# Interface substitutions in a nanobody against V-type ATP synthase subunit F

The target is bacterial V-type ATP synthase subunit F: MKFFCIADEDTVRGFRLAGVAGEAAAAAGEASRLLEKVMNEPDCAIVILTSTVADLIRDRVEELRLERDCPLIVEIPGPEGRAAGTRSLRDFVQEAVGIRLGQSEGP

The starting nanobody, numbered sequentially along its chain, is: QVQLQESGGGLVQPGSSLRLSCAASGFNFLLALLHWVRQAPGKGPEWVSSILVLIGYTNYATSVKGRFSISRDNPSKTLYLQMNSLRPEDSAVYYCARGKHPRSLRNPGVLDYRGQGTQVTVSS

Predicted complex (target, then binder):
């Protein structure tokens, strides 16, 4: 199963600990270029986007979901959704490394 | 060597709950796409639920949505299916399976491994 992450730097670093390749994007042009690069790969991949990055290229993301089976695009909350007691990034890191990195700190 | 081993099946009454487990080994569990599939006597396989283990993304067949819940425990490499409000039509052998290709998340027609199955019987 092949994965590729397009997100902010911190999120990309977290997925790399799990063995998931990725590159950061902060602007629509960067995100679009990376997505097109994955689309040109012969293997069908799972592309993990933070919602922040997906919103930069929202029209393209929705077009791909309707028109193609590959890559499979999955969205996760961005850093804003993980701030102030959210467990998203911490949960991913905990599960990715197979250990418990502190307990749930949110509700 | 890839292994998938289901357990937790049994004979229960309608309306009961049951939790199935699937112990996995021999592959990278975290990067797997895993499924529950069931097969009743004389019928073809029916997809039940899927999980993308890394991020916990789940999907369910319409027939079980709202009643069944797929989950996993990454440290123990175990997949679960919580089955609530069981009905006689849920009676089947339940298998856990590994998806071969990302398209399996939306239409799990291609699976490269499955376990031996666990029998669930829902009867008065």
């Amino acid at each position: 199963m092949k994965f590729f992450c397009i997100a902010d730097e911190d999120t990309v670093r977290g997925f790399r600990l799990a063995g998931v390749a990725g590159e950061a994007a902060a602007a629509a042009g960067e995100a679009s270029r990376l997505l097109e690069k994955v689309m040109n790969e012969p293997d069908c991949a799972i592309v993990i986007l933070t919602s922040t990055v997906a919103d930069l290229i929202r029209d393209r993301v929705e077009e791909l979901r309707l028109e193609r089976d590959c890559p499979l695009i999955v969205e996760i909350p961005g850093p804003e959704g993980r701030a102030a007691g959210t467990r998203s990034l911490r949960d991913f890191v905990q599960e990715a490394v197979g250990i418990r990195l502190g307990q749930s700190e949110g509700p | 060597q890839v292994q998938l081993q289901e357990s937790g099946g049994g004979l229960v009454q309608p309306g009961s709950s049951l939790r199935l487990s699937c112990a996995a080994s021999g592959f990278n569990f975290l990067l797997a796409l895993l499924h529950w599939v069931r097969q009743a006597p004389g019928k073809g396989p029916e997809w039940v639920s899927s999980i993308l283990v890394l991020i916990g993304y789940t999907n369910y067949a319409t027939s079980v949505k709202g009643r069944f819940s797929i989950s996993r425990d990454n440290p123990s490499k175990t997949l679960y299916l919580q089955m609530n409000s069981l009905r006689p039509e849920d009676s089947a052998v339940y298998y856990c399976a590994r998806g071969k290709h990302p398209r399996s998340l939306r239409n799990p027609g291609v699976l490269d491994y499955r376990g031996q199955g666990t029998q669930v019987t829902v009867s008065s």

All structures and outcomes here are computed predictions, with no laboratory measurement behind them.

## L54V/I55Y/R103Y

In the starting design, the first baseline, L54 rests on target F3 and F15, I55 on target F15, V74 and F92, and R103 on target C70. The mutant is predicted to bind far more loosely. No reliable pose emerges, but tyrosine may be too bulky for the hydrophobic site around binder position 55.

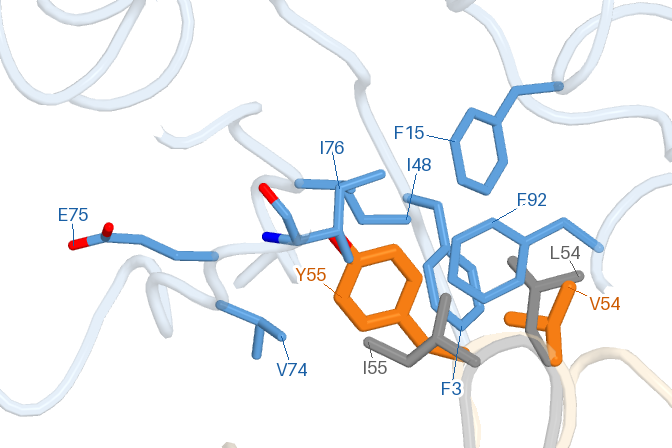
I55Y and L54V near target F3, F15 and V74, with old side chains gray, new ones orange and target residues blue. Throughout, dashed lines are the polar contacts of just the one model drawn; the text goes by what most predictions agree on, which may be fewer bonds.

## L31V/L52I/Y57F/G99V

Binder L31 and L52 share target F3, with L52 also reaching target I46; Y57 meets target V74, and G99 grazes target M1. This variant shows greatly reduced predicted binding. It cannot be placed with confidence, so contacts do not reveal which substitution is responsible.

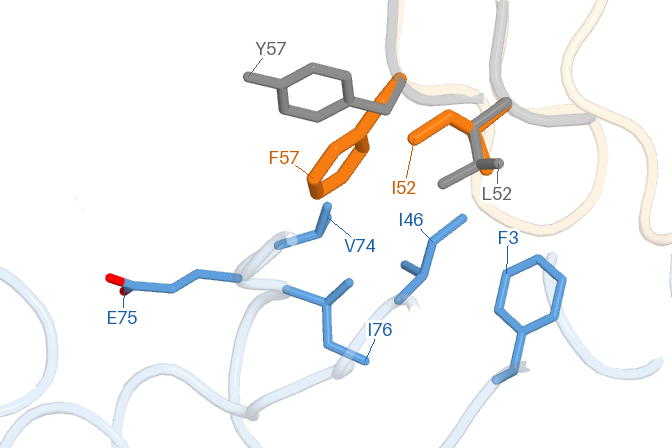
Y57F and L52I overlaid on the baseline pose, near target F3, I46 and V74.

## L30I/L54I/L105F

Three binder leucines change: L30 skims target A18 and A96, L54 lies against target F3 and F15, and L105 against target L72. The combination appears beneficial to predicted binding and becomes the baseline. I54 and F105 keep the same partners, while I30 has no stable contact. The gain may come from a closer hydrophobic fit, though no substitution is tested alone.

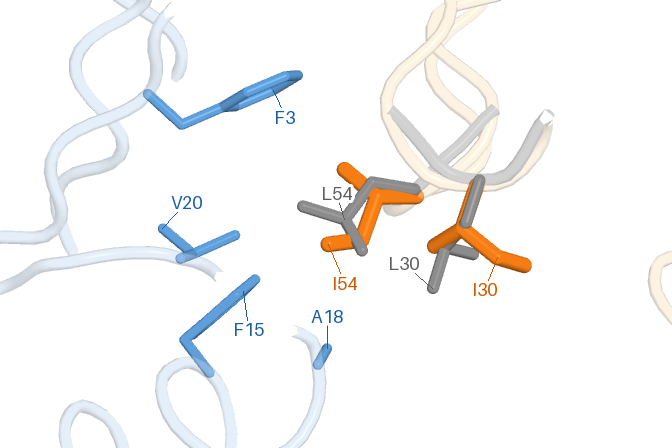
L54I and L30I with target F3, F15, A18 and V20.

## I55F/R106W/N107Y/P108F

Binder I55 now touches target F15, V74 and I76, and R106 lies on target L72 near the like-charged target R65. N107 and P108 have no steady partners. These four aromatic substitutions leave the modelled hold far looser. The pose is uncertain, and crowding at position 55 is one possible cause.

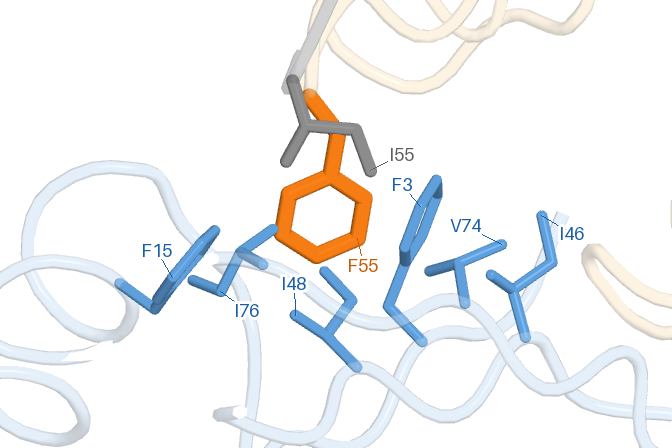
I55F overlaid among target F15, V74 and I76.

## H101T/S104R/F105I/V110A

In the binder's CDR3 loop, H101 contacts target C44 and F105 target L72, while S104 and V110 make no lasting contact. The mutant is expected to bind much more loosely than the baseline. The pose shifts, T101 only brushes target M1 and C44, and I105 has no stable partner. Losing the packing of F105 may unseat the loop.

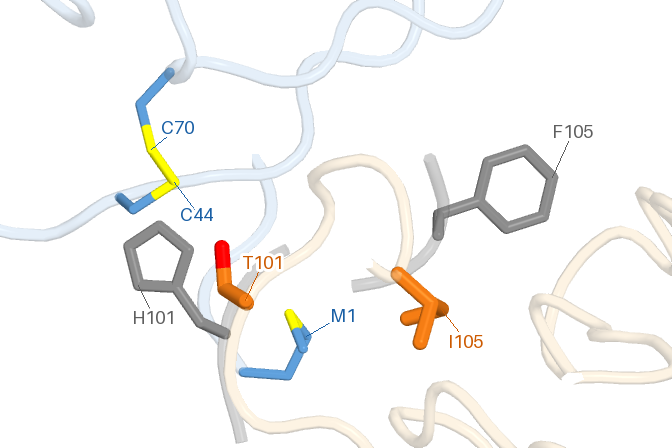
H101T and F105I with target M1, C44 and C70.

## N59D/K100L/R106F

Binder N59 has no regular partner, K100 grazes target M1, and R106 rests on target L72. The variant shows sharply reduced computed binding, with no dependable pose. Any relief of the repulsion between binder R106 and target R65 is apparently outweighed.

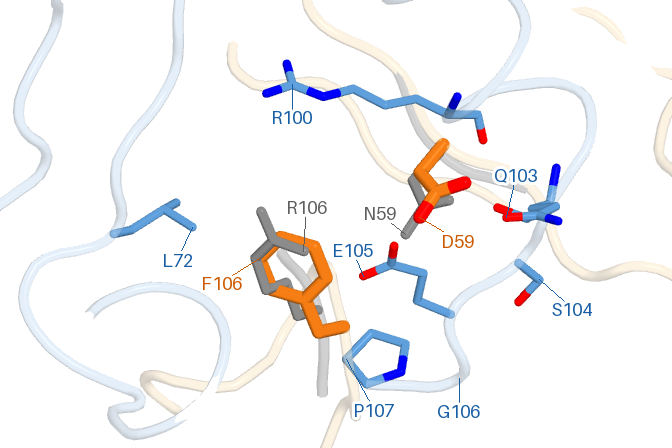
R106F and N59D overlaid near target L72, R100 and E105.

## I54N/Y57F/N59S/R103N

Binder I54 covers target F3 and F15, while Y57 touches target V74 and hydrogen-bonds to the backbone of target E75. N59 lacks a steady contact, and R103 just reaches target D69. The set appears strongly detrimental to predicted binding. No clear pose results; polar asparagine is plausibly a poor partner for two phenylalanine rings.

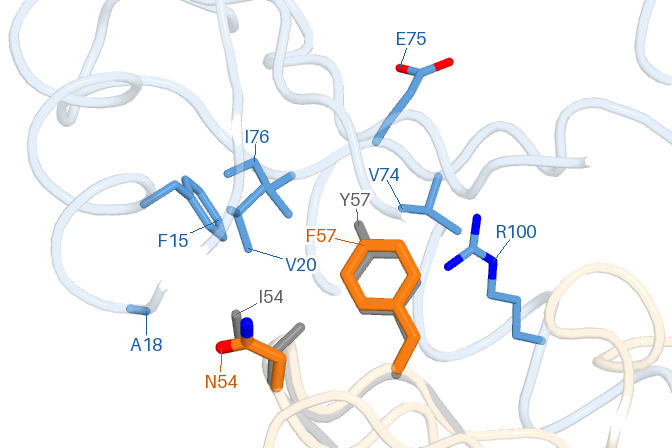
I54N and Y57F overlaid near target F15, V74 and E75.

## I54W/I55F/G99I/P102R

Binder I54 and I55 share target F15, G99 skims target M1, and P102 nestles among target M1, C44, A45, I46 and L72. Enlarging all four leaves the predicted grip much looser. The placement is unreliable, but a long, charged arginine seems ill suited to proline's largely nonpolar niche.

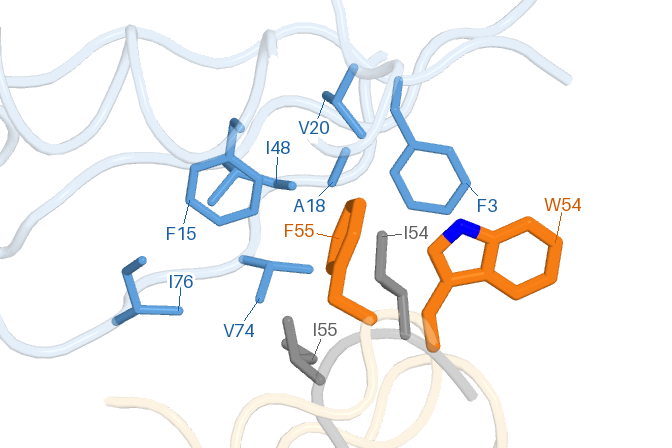
I55F and I54W with target F3, F15, V74 and I76.

## L31W/I55W/H101M/R103T

Binder L31 sits on target F3, I55 on target F15, V74 and I76, and H101 on target C44; R103 brushes target D69. This mutant is modelled as binding far more loosely. It finds no convincing pose, perhaps because tryptophans overfill sites that accommodate aliphatic side chains.

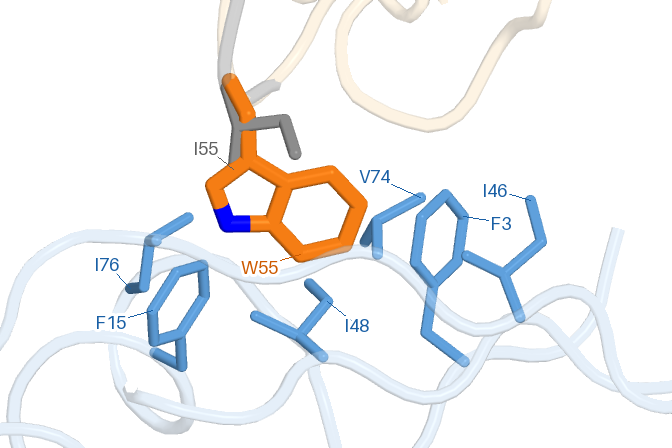
I55W overlaid among target F15, I48, V74 and I76.

## L31H/R103L/R106W

The outgoing L31 and R106 lean on target F3 and L72 respectively, and R103 lightly touches target D69. The variant shows much weaker predicted binding. Its contacts cannot be assigned, although histidine may be too polar to replace leucine against the phenyl ring.

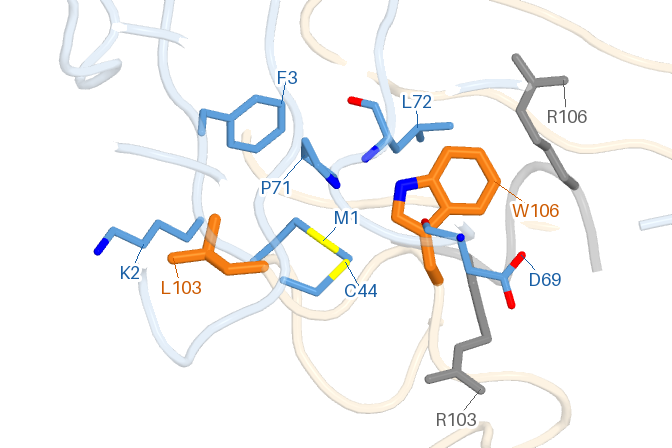
R106W and R103L overlaid near target C44, D69 and L72.

## I54M/N59K/H101I

Binder I54 engages target F3 and F15, H101 engages target C44, and N59 has no consistent partner. Together the substitutions appear highly detrimental to modelled binding. Without a trustworthy pose the cause stays open; flexible methionine may fit less snugly than branched isoleucine.

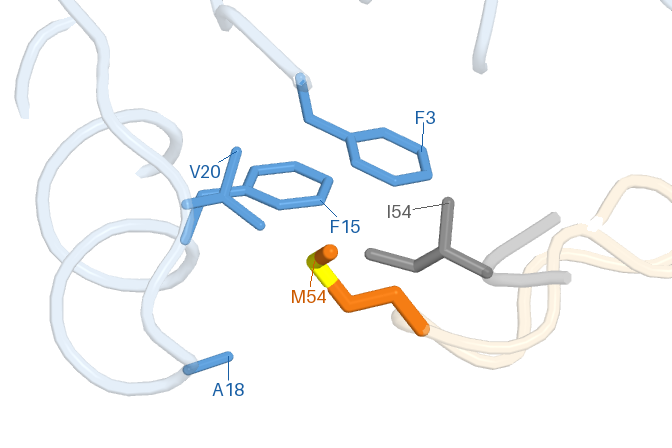
I54M with target F3, F15, A18 and V20.

## L52I/I55V/H101T/V110Y

Binder L52 contacts target F3, I46 and V74, I55 target F15, V74 and I76, and H101 target C44; V110 has no stable contact. The substitutions leave the predicted hold tighter, and all four enter the baseline.

I52 keeps its partners, V55 exchanges target V74 for I48, T101 only grazes target M1 and C44, and Y110 remains unengaged. The unchanged binder R103 gains packing against target D69 and C70 and a salt bridge to that aspartate. Modest reshaping of the hydrophobic contacts may let the binder settle better. L52I and H101T each occur in an earlier, much weaker mutant, so a losing combination does not condemn all its members.

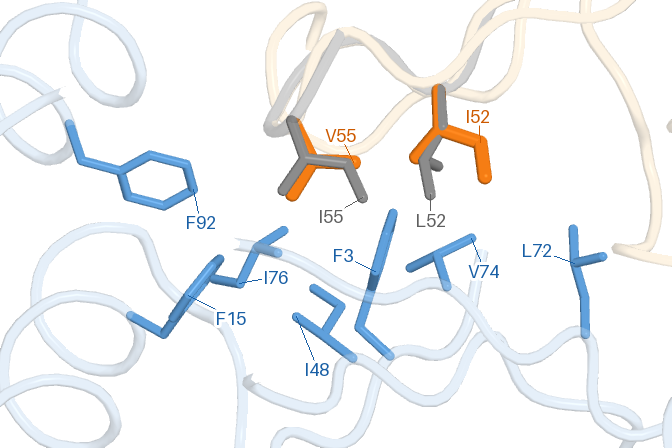
I55V and L52I with target F3, F15, I48, V74 and I76.

## I54W/G99Q/R103H

Binder I54 now meets target F3, F15 and A96, G99 skims target M1, and R103 lies along target C44, D69 and C70. The mutant is predicted to bind much less tightly. No pose is secure, but tryptophan may crowd its site, and the shorter, mostly neutral histidine is unlikely to preserve the salt bridge.

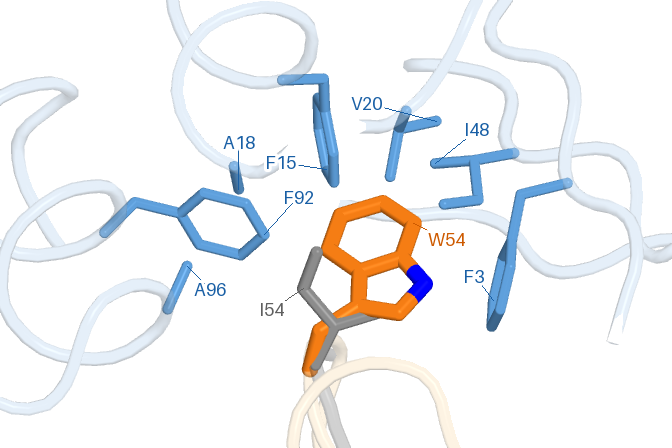
I54W overlaid among target F3, F15, F92 and A96.

## I52R/I54M/R103V

Binder I52 rests on target F3, I46 and V74, I54 shares target F3, and R103 pairs with target D69. This variant shows a steep fall in computed binding and has no reliable pose. Burying a charge at position 52 is a plausible cost, as is removing the arginine at 103.

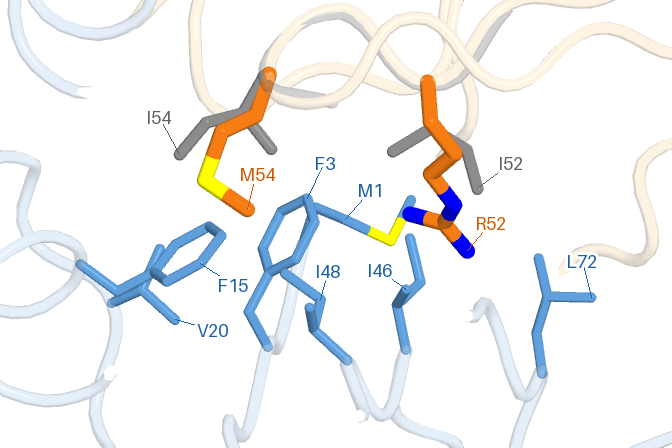
I52R and I54M overlaid near target F3, F15 and I46.

## L31I/I52P/Y57R/K100H

Binder L31 and I52 both touch target F3, Y57 touches target V74, and K100 brushes target M1. The set appears severely detrimental to predicted binding. The complex is unresolved; proline, which restricts the backbone and lacks an amide hydrogen, may distort the binder's CDR2 loop.

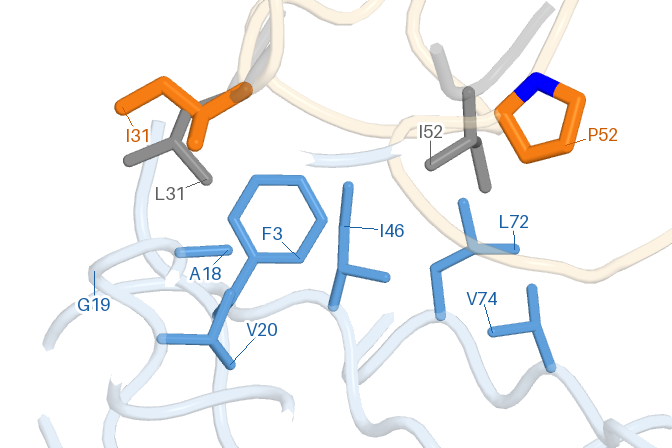
L31I and I52P overlaid near target F3, I46 and V74.

## L33F/I52W/V55I

Binder L33 lies on target M1, I52 on target F3, I46 and V74, and V55 on target F15, I48 and I76. Enlarging all three leaves the modelled hold far looser, with no credible pose. Since earlier baselines tolerate I55, the two aromatics are the likelier cause.

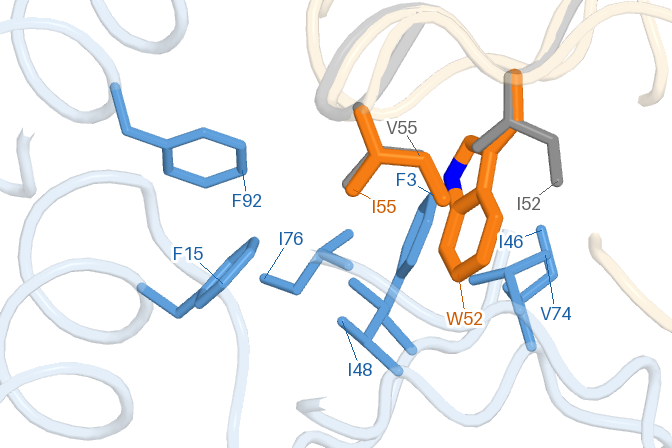
I52W and V55I overlaid near target F3, F15, I46 and I76.

## N28D/Y57D/K100L/N107D

Binder N28 and N107 have no steady partners, Y57 rests on target V74, and K100 skims target M1. The mutant is predicted to bind more tightly and becomes the baseline.

D28 forms a salt bridge with target R100. D57 still meets target V74, L100 still grazes target M1, and D107 stays unengaged. Binder P102 loses its packing with target I46, and R103 its packing with target D69. The new charge pair may outweigh these losses, although its effect is not isolated.

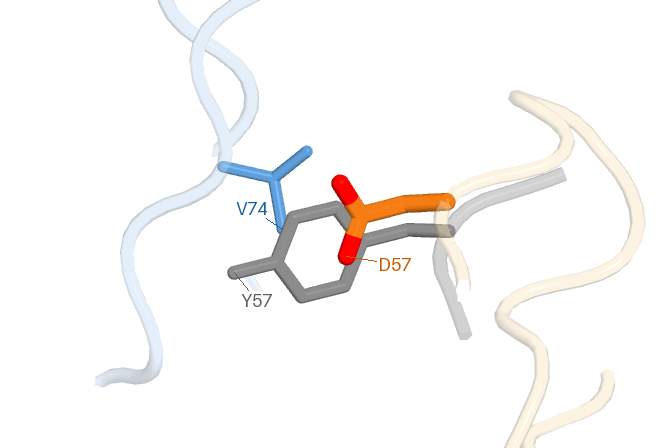
Y57D beside target V74.

## I30T/I52N/G99N

Binder I30 lightly touches target I99 and R100, I52 sits against target F3 and I46, and G99 brushes target M1. The more polar variant shows greatly reduced predicted binding. It cannot be placed reliably, possibly because N52 would shed water without finding hydrogen-bond partners.

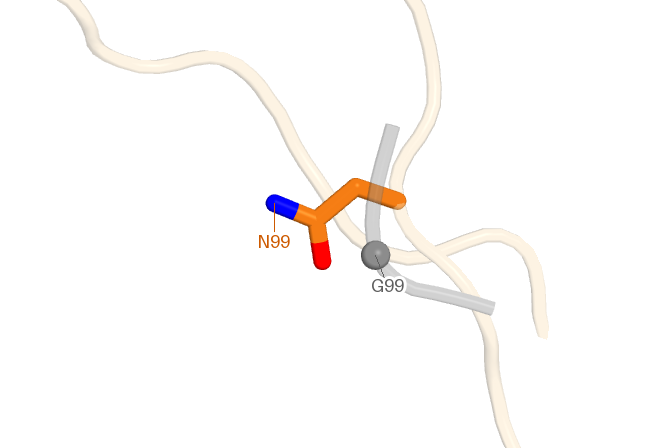
G99N overlaid on the baseline pose, with no target residue near enough to draw.

## L31V/V55Y/T101F/P102Y

Binder L31 meets target F3, V55 target F15 and I76, T101 target C44, and P102 target M1, C44, A45 and L72. The combination appears very detrimental to computed binding. No firm pose results, and the three new rings may demand more room than these sites offer.

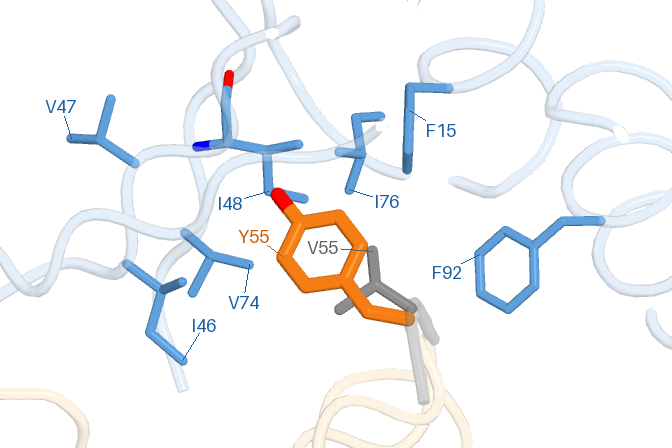
V55Y overlaid among target F15, I48 and I76.

## What the target wants from a binder

The best design carries N28D/L30I/L52I/L54I/I55V/Y57D/K100L/H101T/L105F/N107D/V110Y. Its interface is modelled with confidence, and it is predicted to bind far better than the starting nanobody.

Its sequence is: QVQLQESGGGLVQPGSSLRLSCAASGFDFILALLHWVRQAPGKGPEWVSSIIVIVGDTNYATSVKGRFSISRDNPSKTLYLQMNSLRPEDSAVYYCARGLTPRSFRDPGYLDYRGQGTQVTVSS

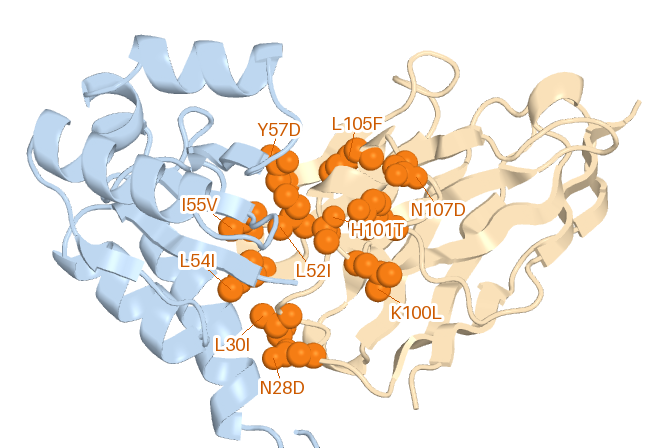
The whole final complex, with the target pale blue, the binder pale orange and side chains that differ from the start as orange spheres.

The predictions favor branched aliphatic side chains against the target's hydrophobic F3, F15, I46 and I76: leucine at binder position 31, isoleucine at 52 and 54, and valine at 55. A second patch, target M1, C44, A45, C70 and L72, is served by binder L33, T101, the compact P102, the long R103 and the hydrophobic F105. They also favor a design in which acidic D28 faces target R100, while framework N74 and P75 rest on target I99. Binder position 57 can meet target V74 as either tyrosine or aspartate.

The predictions disfavor mutants with aromatics at binder positions 52, 54 or 55, polar residues at 52 or 54, proline at 52, or any tested replacement of L31, L33, G99, P102, R103 or R106. Because every mutant combines several substitutions, these preferences remain inferences, but they point toward modest reshaping of the hydrophobic center and complementary charge at its edge.